The target is a thioredoxin domain protein from Archaeoglobaceae.

Target sequence: MIKAIVFTSDSCPYCRIFEKIVLNELKRKFPIEFEVVNISKNPDLAEKFNIEIVPTLILVKDGKVIGGFMGFSDLKTAEAAIKKQLKANCYGKCP

Starting binder: NNSEEEEEAEDEMLRILVLTMSDLGASKENILRPFETMEAAMEIMSPKEVKKFHDEIMAKLKEIKKLSPKERQKALEELVKKLEKEIEELKKAQ

Modelled complex:
Amino acid sequence: MIKAIVFTSDSCPYCRIFEKIVLNELKRKFPIEFEVVNISKNPDLAEKFNIEIVPTLILVKDGKVIGGFMGFSDLKTAEAAIKKQLKANCYGKCP
Amino acid sequence: NNSEEEEEAEDEMLRILVLTMSDLGASKENILRPFETMEAAMEIMSPKEVKKFHDEIMAKLKEIKKLSPKERQKALEELVKKLEKEIEELKKAQ
Repeated sequence: MIKAIVFTSDSCPYCRIFEKIVLNELKRKFPIEFEVVNISKNPDLAEKFNIEIVPTLILVKDGKVIGGFMGFSDLKTAEAAIKKQLKANCYGKCP
Repeated sequence: NNSEEEEEAEDEMLRILVLTMSDLGASKENILRPFETMEAAMEIMSPKEVKKFHDEIMAKLKEIKKLSPKERQKALEELVKKLEKEIEELKKAQ
């Protein structure tokens, strides 16, 4: 139901760190689907979601953006943001 | 040697390094630079040498943690520069 989309690009060193370090820990902590989209290969999708900075994570529920964060975020900051946004949009029980 | 097991160990070393630098308040640049330096070390050193290199870095970060927040940032920058120079010298010797 709720899905995370992570936007990256080809020449993005901080995206590599985010994917290897931060994203892997987020996947362990949050029982939602995570999808990685390269904006160089998907320019229409980047434009649709107004993605101007990478890495960017958005949370989507029923096709609508409900939250996210732009730019590189350390794990603690990213965890707090996602936890808050999931709590605000949880179904019945909040994690 | 189990290459998948070694890749997992290397990924864990990278994770610990990045998280430790972040906990010490390192700038984004001082997280990226040691991350890339460690990746370079993994390309040119044996797994045992990589482990030793990583352990030495972590020991230095433990000492840096004892410094005041103001002193930490300068010490982190100096450490990062030293690590980059060490790896560049090893690359030239290869």

All structures and outcomes here come from computational prediction, not from experiment.

## Mutant 1

It would seem that L14P with V18A leaves predicted affinity far lower, with no dependable binding mode. In the parent's first helix, L14 grazes target K20 and I21, while V18 rests against target I17 and I21. Proline could distort the helix, and alanine offers less hydrophobic surface.

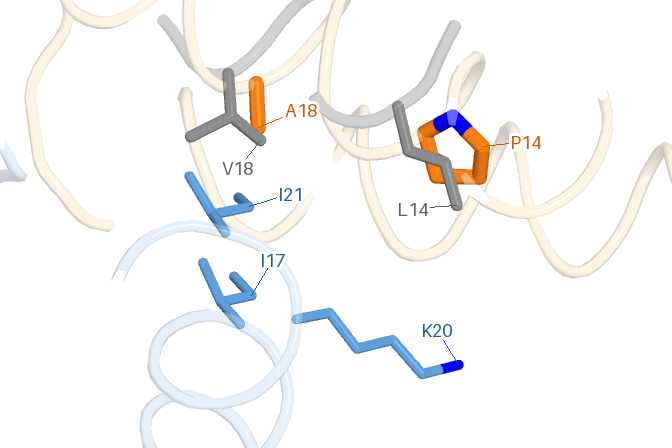
Binder mutations V18A and L14P near target I17, K20 and I21, with old side chains gray, new ones orange and target residues blue. These views use one predicted model apiece and draw its polar contacts as dashes; the text counts only contacts that most of the models share.

## Mutant 2

L14Y with F35V seems to diminish computed affinity greatly, leaving the placement uncertain. On the binder's second helix, F35 lies across target R16, I17 and K20. Valine probably cannot span that surface, though tyrosine at the peripheral position 14 may also interfere.

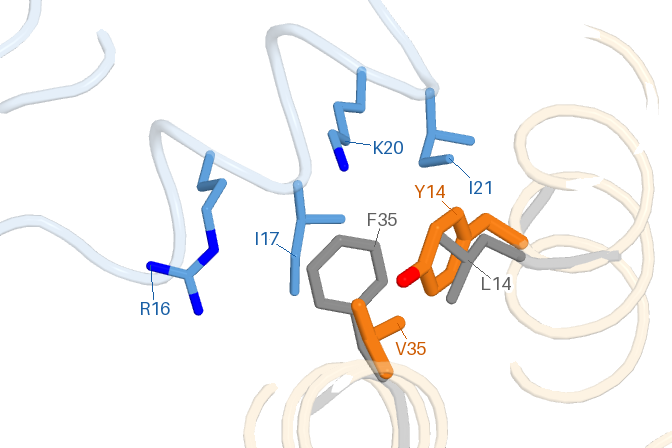
F35V and L14Y, overlaid on the parent's pose, with target R16, I17, K20 and I21.

## Mutant 3

The K28F/L32W form performs far worse than the parent in prediction and docks unreliably. In the second helix, K28 meets target Y14 and F72, with a backbone hydrogen bond to Y14, and L32 nestles against target P13, Y14 and I17. Two aromatic replacements may overcrowd this patch.

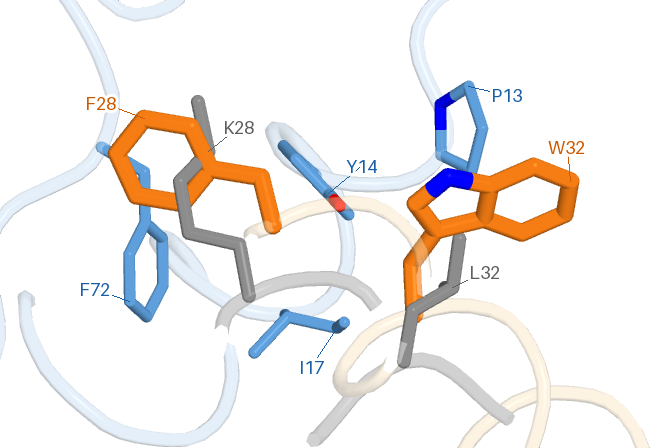
L32W and K28F beside target P13, Y14, I17 and F72.

## Mutant 4

For S22T with K28N, the computed verdict is beneficial. Binder S22, in the first helix, has no consistent partner, whereas T22 reaches target D74. N28 keeps the lysine's contacts and adds a hydrogen bond to the backbone of target F72, suggesting that a short amide suits this loop. Binder I31 also gains target I17, while binder R15 stops lying against target E25 but keeps their salt bridge. Both mutations carry forward, their contributions unseparated.

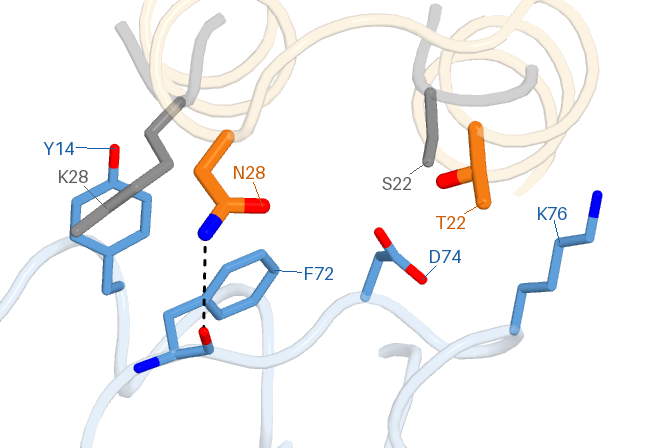
K28N and S22T with target Y14, F72, D74 and K76.

## Mutant 5

F35Y with E36L is predicted to bind far more tightly than the parent. Binder F35 touches target R16, I17 and I21, while Y35 keeps only the isoleucines. Neighboring E36 rests on target P13, whereas L36 just brushes P13 and R16. An aromatic ring suits the hydrophobic isoleucines, but these contacts do not explain the gain. This double mutant becomes the parent.

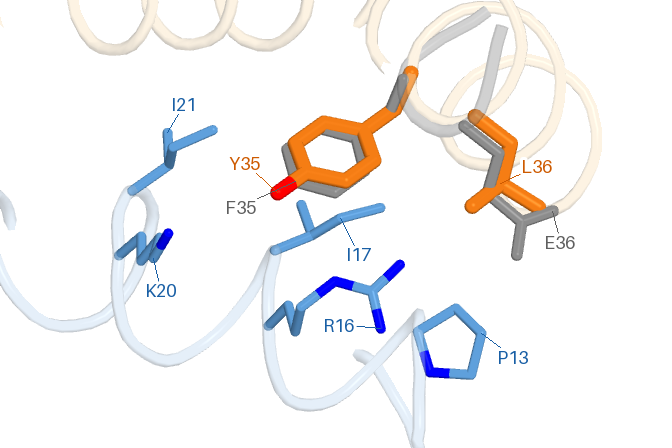
F35Y and E36L facing target P13, R16, I17, K20 and I21.

## Mutant 6

With D11K and D23P in the first helix, the modelled hold is far looser and the placement unresolved. Binder D11 only skims target K20, but D23 makes a salt bridge and a backbone hydrogen bond with target K76. Proline removes that charge and the backbone NH, making it the likelier culprit.

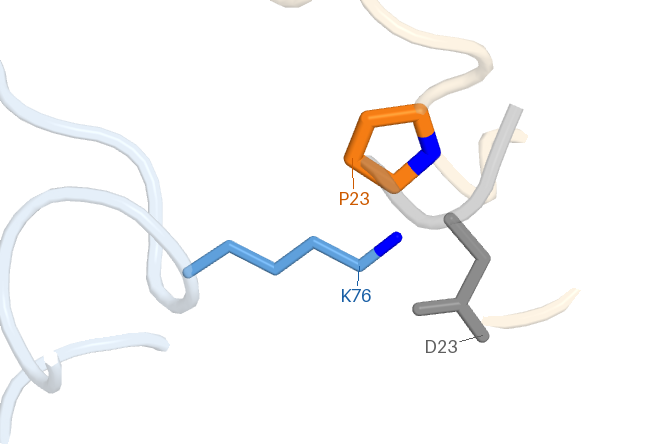
D23P, overlaid on the parent's pose, near target K76.

## Mutant 7

D11S with L32A appears to leave predicted affinity much lower. S11 gives up the faint contact with target K20. Of leucine's partners, target P13, Y14 and I17, A32 retains only Y14. Binder N28 also loses Y14, hydrogen bond included, and binder L19 loses target L75, so underfilling position 32 may unsettle both helices.

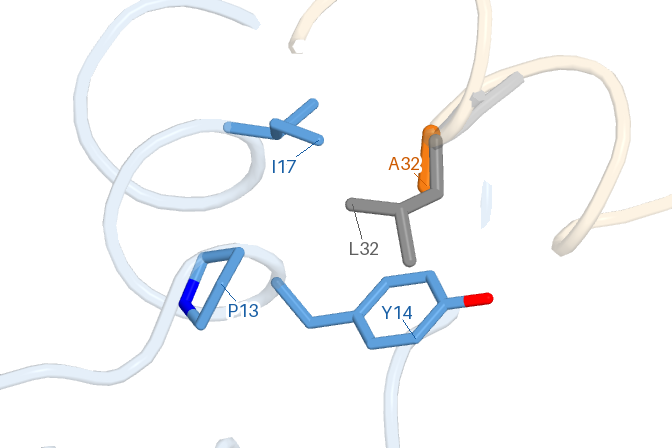
L32A against target P13, Y14 and I17.

## Mutant 8

N28L with Y35R seems to cut computed affinity sharply, and no credible complex emerges. Leucine cannot make a side-chain hydrogen bond to the backbone of target F72. Arginine replaces the ring covering target I17 and I21 with a charged chain, probably a poor match for them.

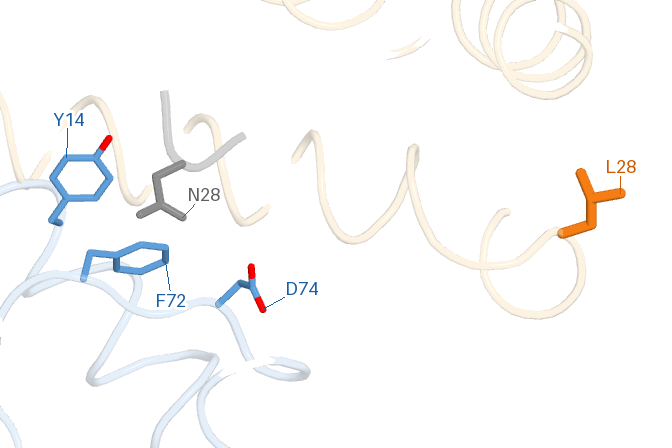
N28L, overlaid on the parent's pose, with target Y14, F72 and D74.

## Mutant 9

The D23H/L32Y form is predicted to fare far worse than the parent, without a settled binding mode. Histidine gives up the negative charge that pairs with target K76, and tyrosine may be too bulky for leucine's place among target P13, Y14 and I17.

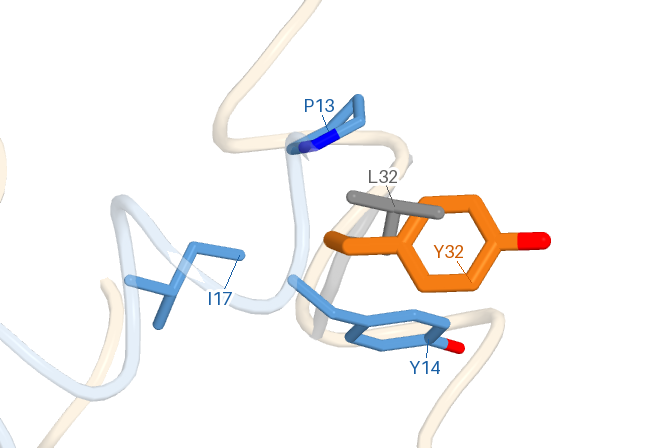
L32Y, overlaid on the parent's pose, beside target P13, Y14 and I17.

## Mutant 10

The modelled verdict on R15N with Y35E is strongly detrimental, and the docking is doubtful. In the first helix, R15 lies along target I21 and forms a salt bridge with target E25, which a short, neutral asparagine cannot reproduce. Glutamate at 35 would bring charge to the target's isoleucines.

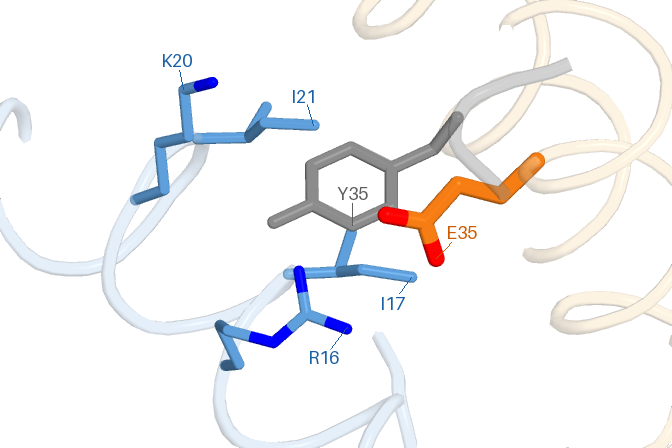
Y35E with target R16, I17, K20 and I21.

## Mutant 11

T22S with I31M comes out far looser than the parent in prediction, with no trustworthy placement. Binder T22 sits against target D74 and K76, and binder I31 against target I17 and F72. Losing threonine's methyl and exchanging a branched side chain for flexible methionine could each spoil the fit.

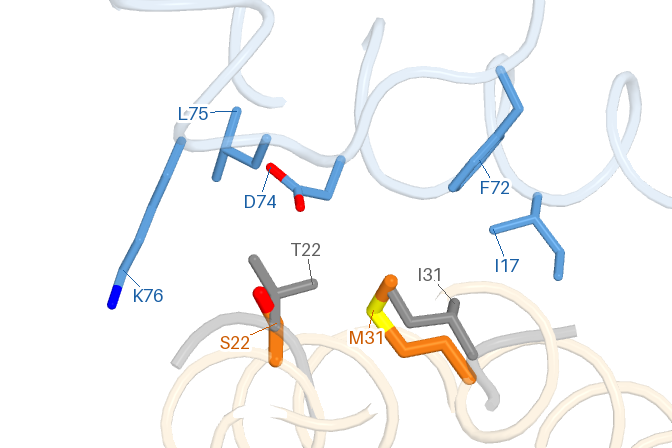
I31M and T22S near target I17, F72, D74, L75 and K76.

## Mutant 12

L14Y with L19A greatly loosens the computed hold and leaves the orientation unclear. Binder L14 hardly reaches target I21, but L19, in the same helix, spans target I21, E25 and L75. Alanine probably leaves a gap there, although L14Y also features in an earlier large loss.

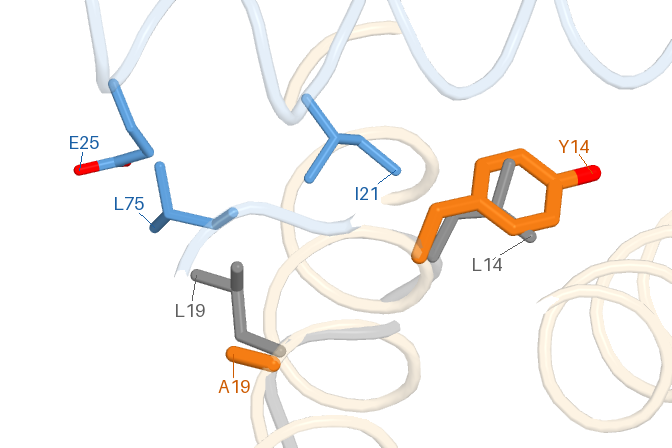
L19A and L14Y, overlaid on the parent's pose, with target I21, E25 and L75.

## Mutant 13

I31L with E39F would seem to leave predicted affinity far lower, and the complex is poorly defined. Phenylalanine removes the second helix's salt bridge to target R16. Leucine remains hydrophobic, but its different branching may fit target I17 and F72 less well.

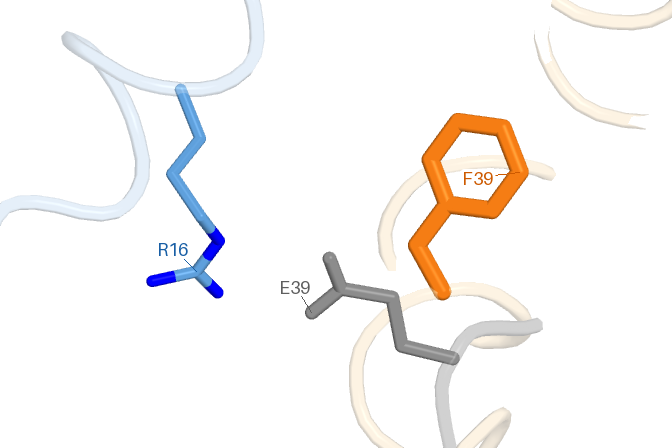
E39F, overlaid on the parent's pose, near target R16.

## Mutant 14

L32D with Y35L seems to weaken modelled affinity severely, with no convincing arrangement. Aspartate would bury a charge against target P13, Y14 and I17. Leucine at 35 stays nonpolar but lacks the broad ring that covers target I17 and I21.

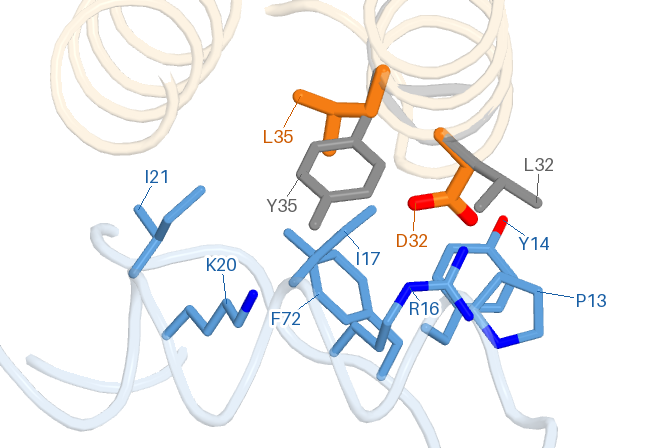
L32D and Y35L, overlaid on the parent's pose, with target P13, Y14, R16, I17, K20, I21 and F72.

## Mutant 15

The T22I/L32M form performs far below the parent in prediction. I22 trades target D74 and K76 for the hydrophobic L75, while M32 keeps target Y14 and I17 but misses P13. Binder L19 loses target L75, binder I31 loses target I17, and binder E29 loses its backbone hydrogen bond to target Y14. Shape, and not hydrophobicity alone, appears to matter.

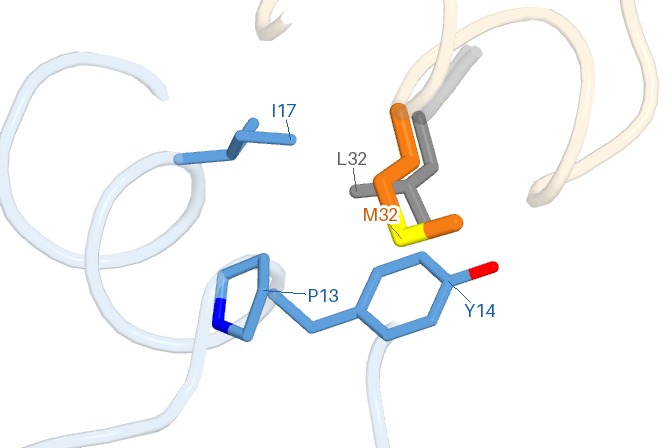
L32M against target P13, Y14 and I17.

## Mutant 16

For R15K with T22V, the computed verdict is heavily detrimental, and the placement is unreliable. Lysine keeps the charge but may reach target E25 less well than arginine. Valine resembles threonine in shape but lacks its hydroxyl, perhaps a drawback beside the charged target D74 and K76.

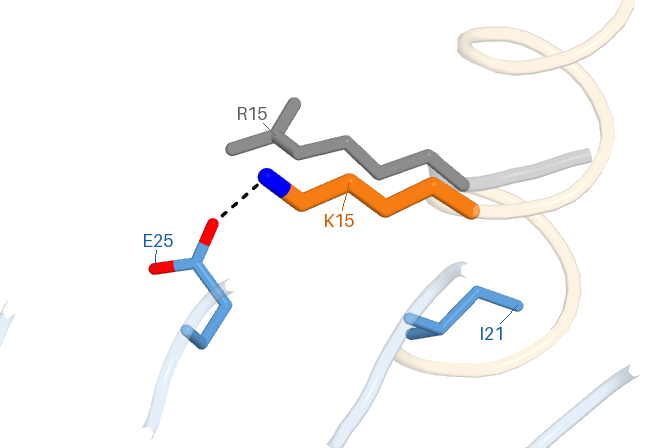
R15K beside target I21 and E25.

## The resulting design

The best design is mutant 5, carrying S22T, K28N, F35Y and E36L. It is predicted to bind far better than the start, through a confidently modelled interface.

Final binder: NNSEEEEEAEDEMLRILVLTMTDLGASNENILRPYLTMEAAMEIMSPKEVKKFHDEIMAKLKEIKKLSPKERQKALEELVKKLEKEIEELKKAQ

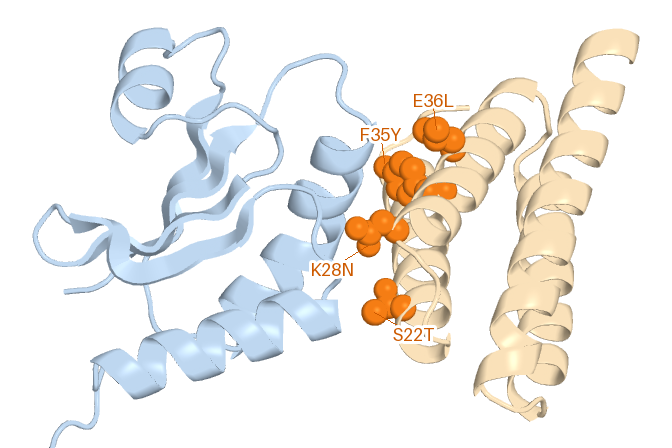
The whole final complex, with the target pale blue, the binder pale orange and side chains that differ from the start as orange spheres.

## What the target wants

Every mutation comes paired with another, so preferences at single positions are inferences. The predictions favor a closely fitted hydrophobic center: binder V18 and an aromatic residue at 35 on target I17 and I21, L19 reaching target L75, I31 against target I17 and F72, and L32 among target P13, Y14 and I17. Tyrosine at 35 is favored together with L36, which makes little contact itself.

Around that center, they favor compact polar residues, with binder N28 bonding to the backbone of target F72 and T22 beside target D74 and K76. Complementary charges complete the rim, pairing binder R15 with target E25, D23 with target K76, and E39 with target R16.

The predictions argue against proline in the first helix, charge at binder 32 or 35, shrinking the central side chains, large rings at 32 and removing the salt bridges. Even conservative swaps at binder 15, 22, 31 and 32 appear only in mutants predicted to bind far worse.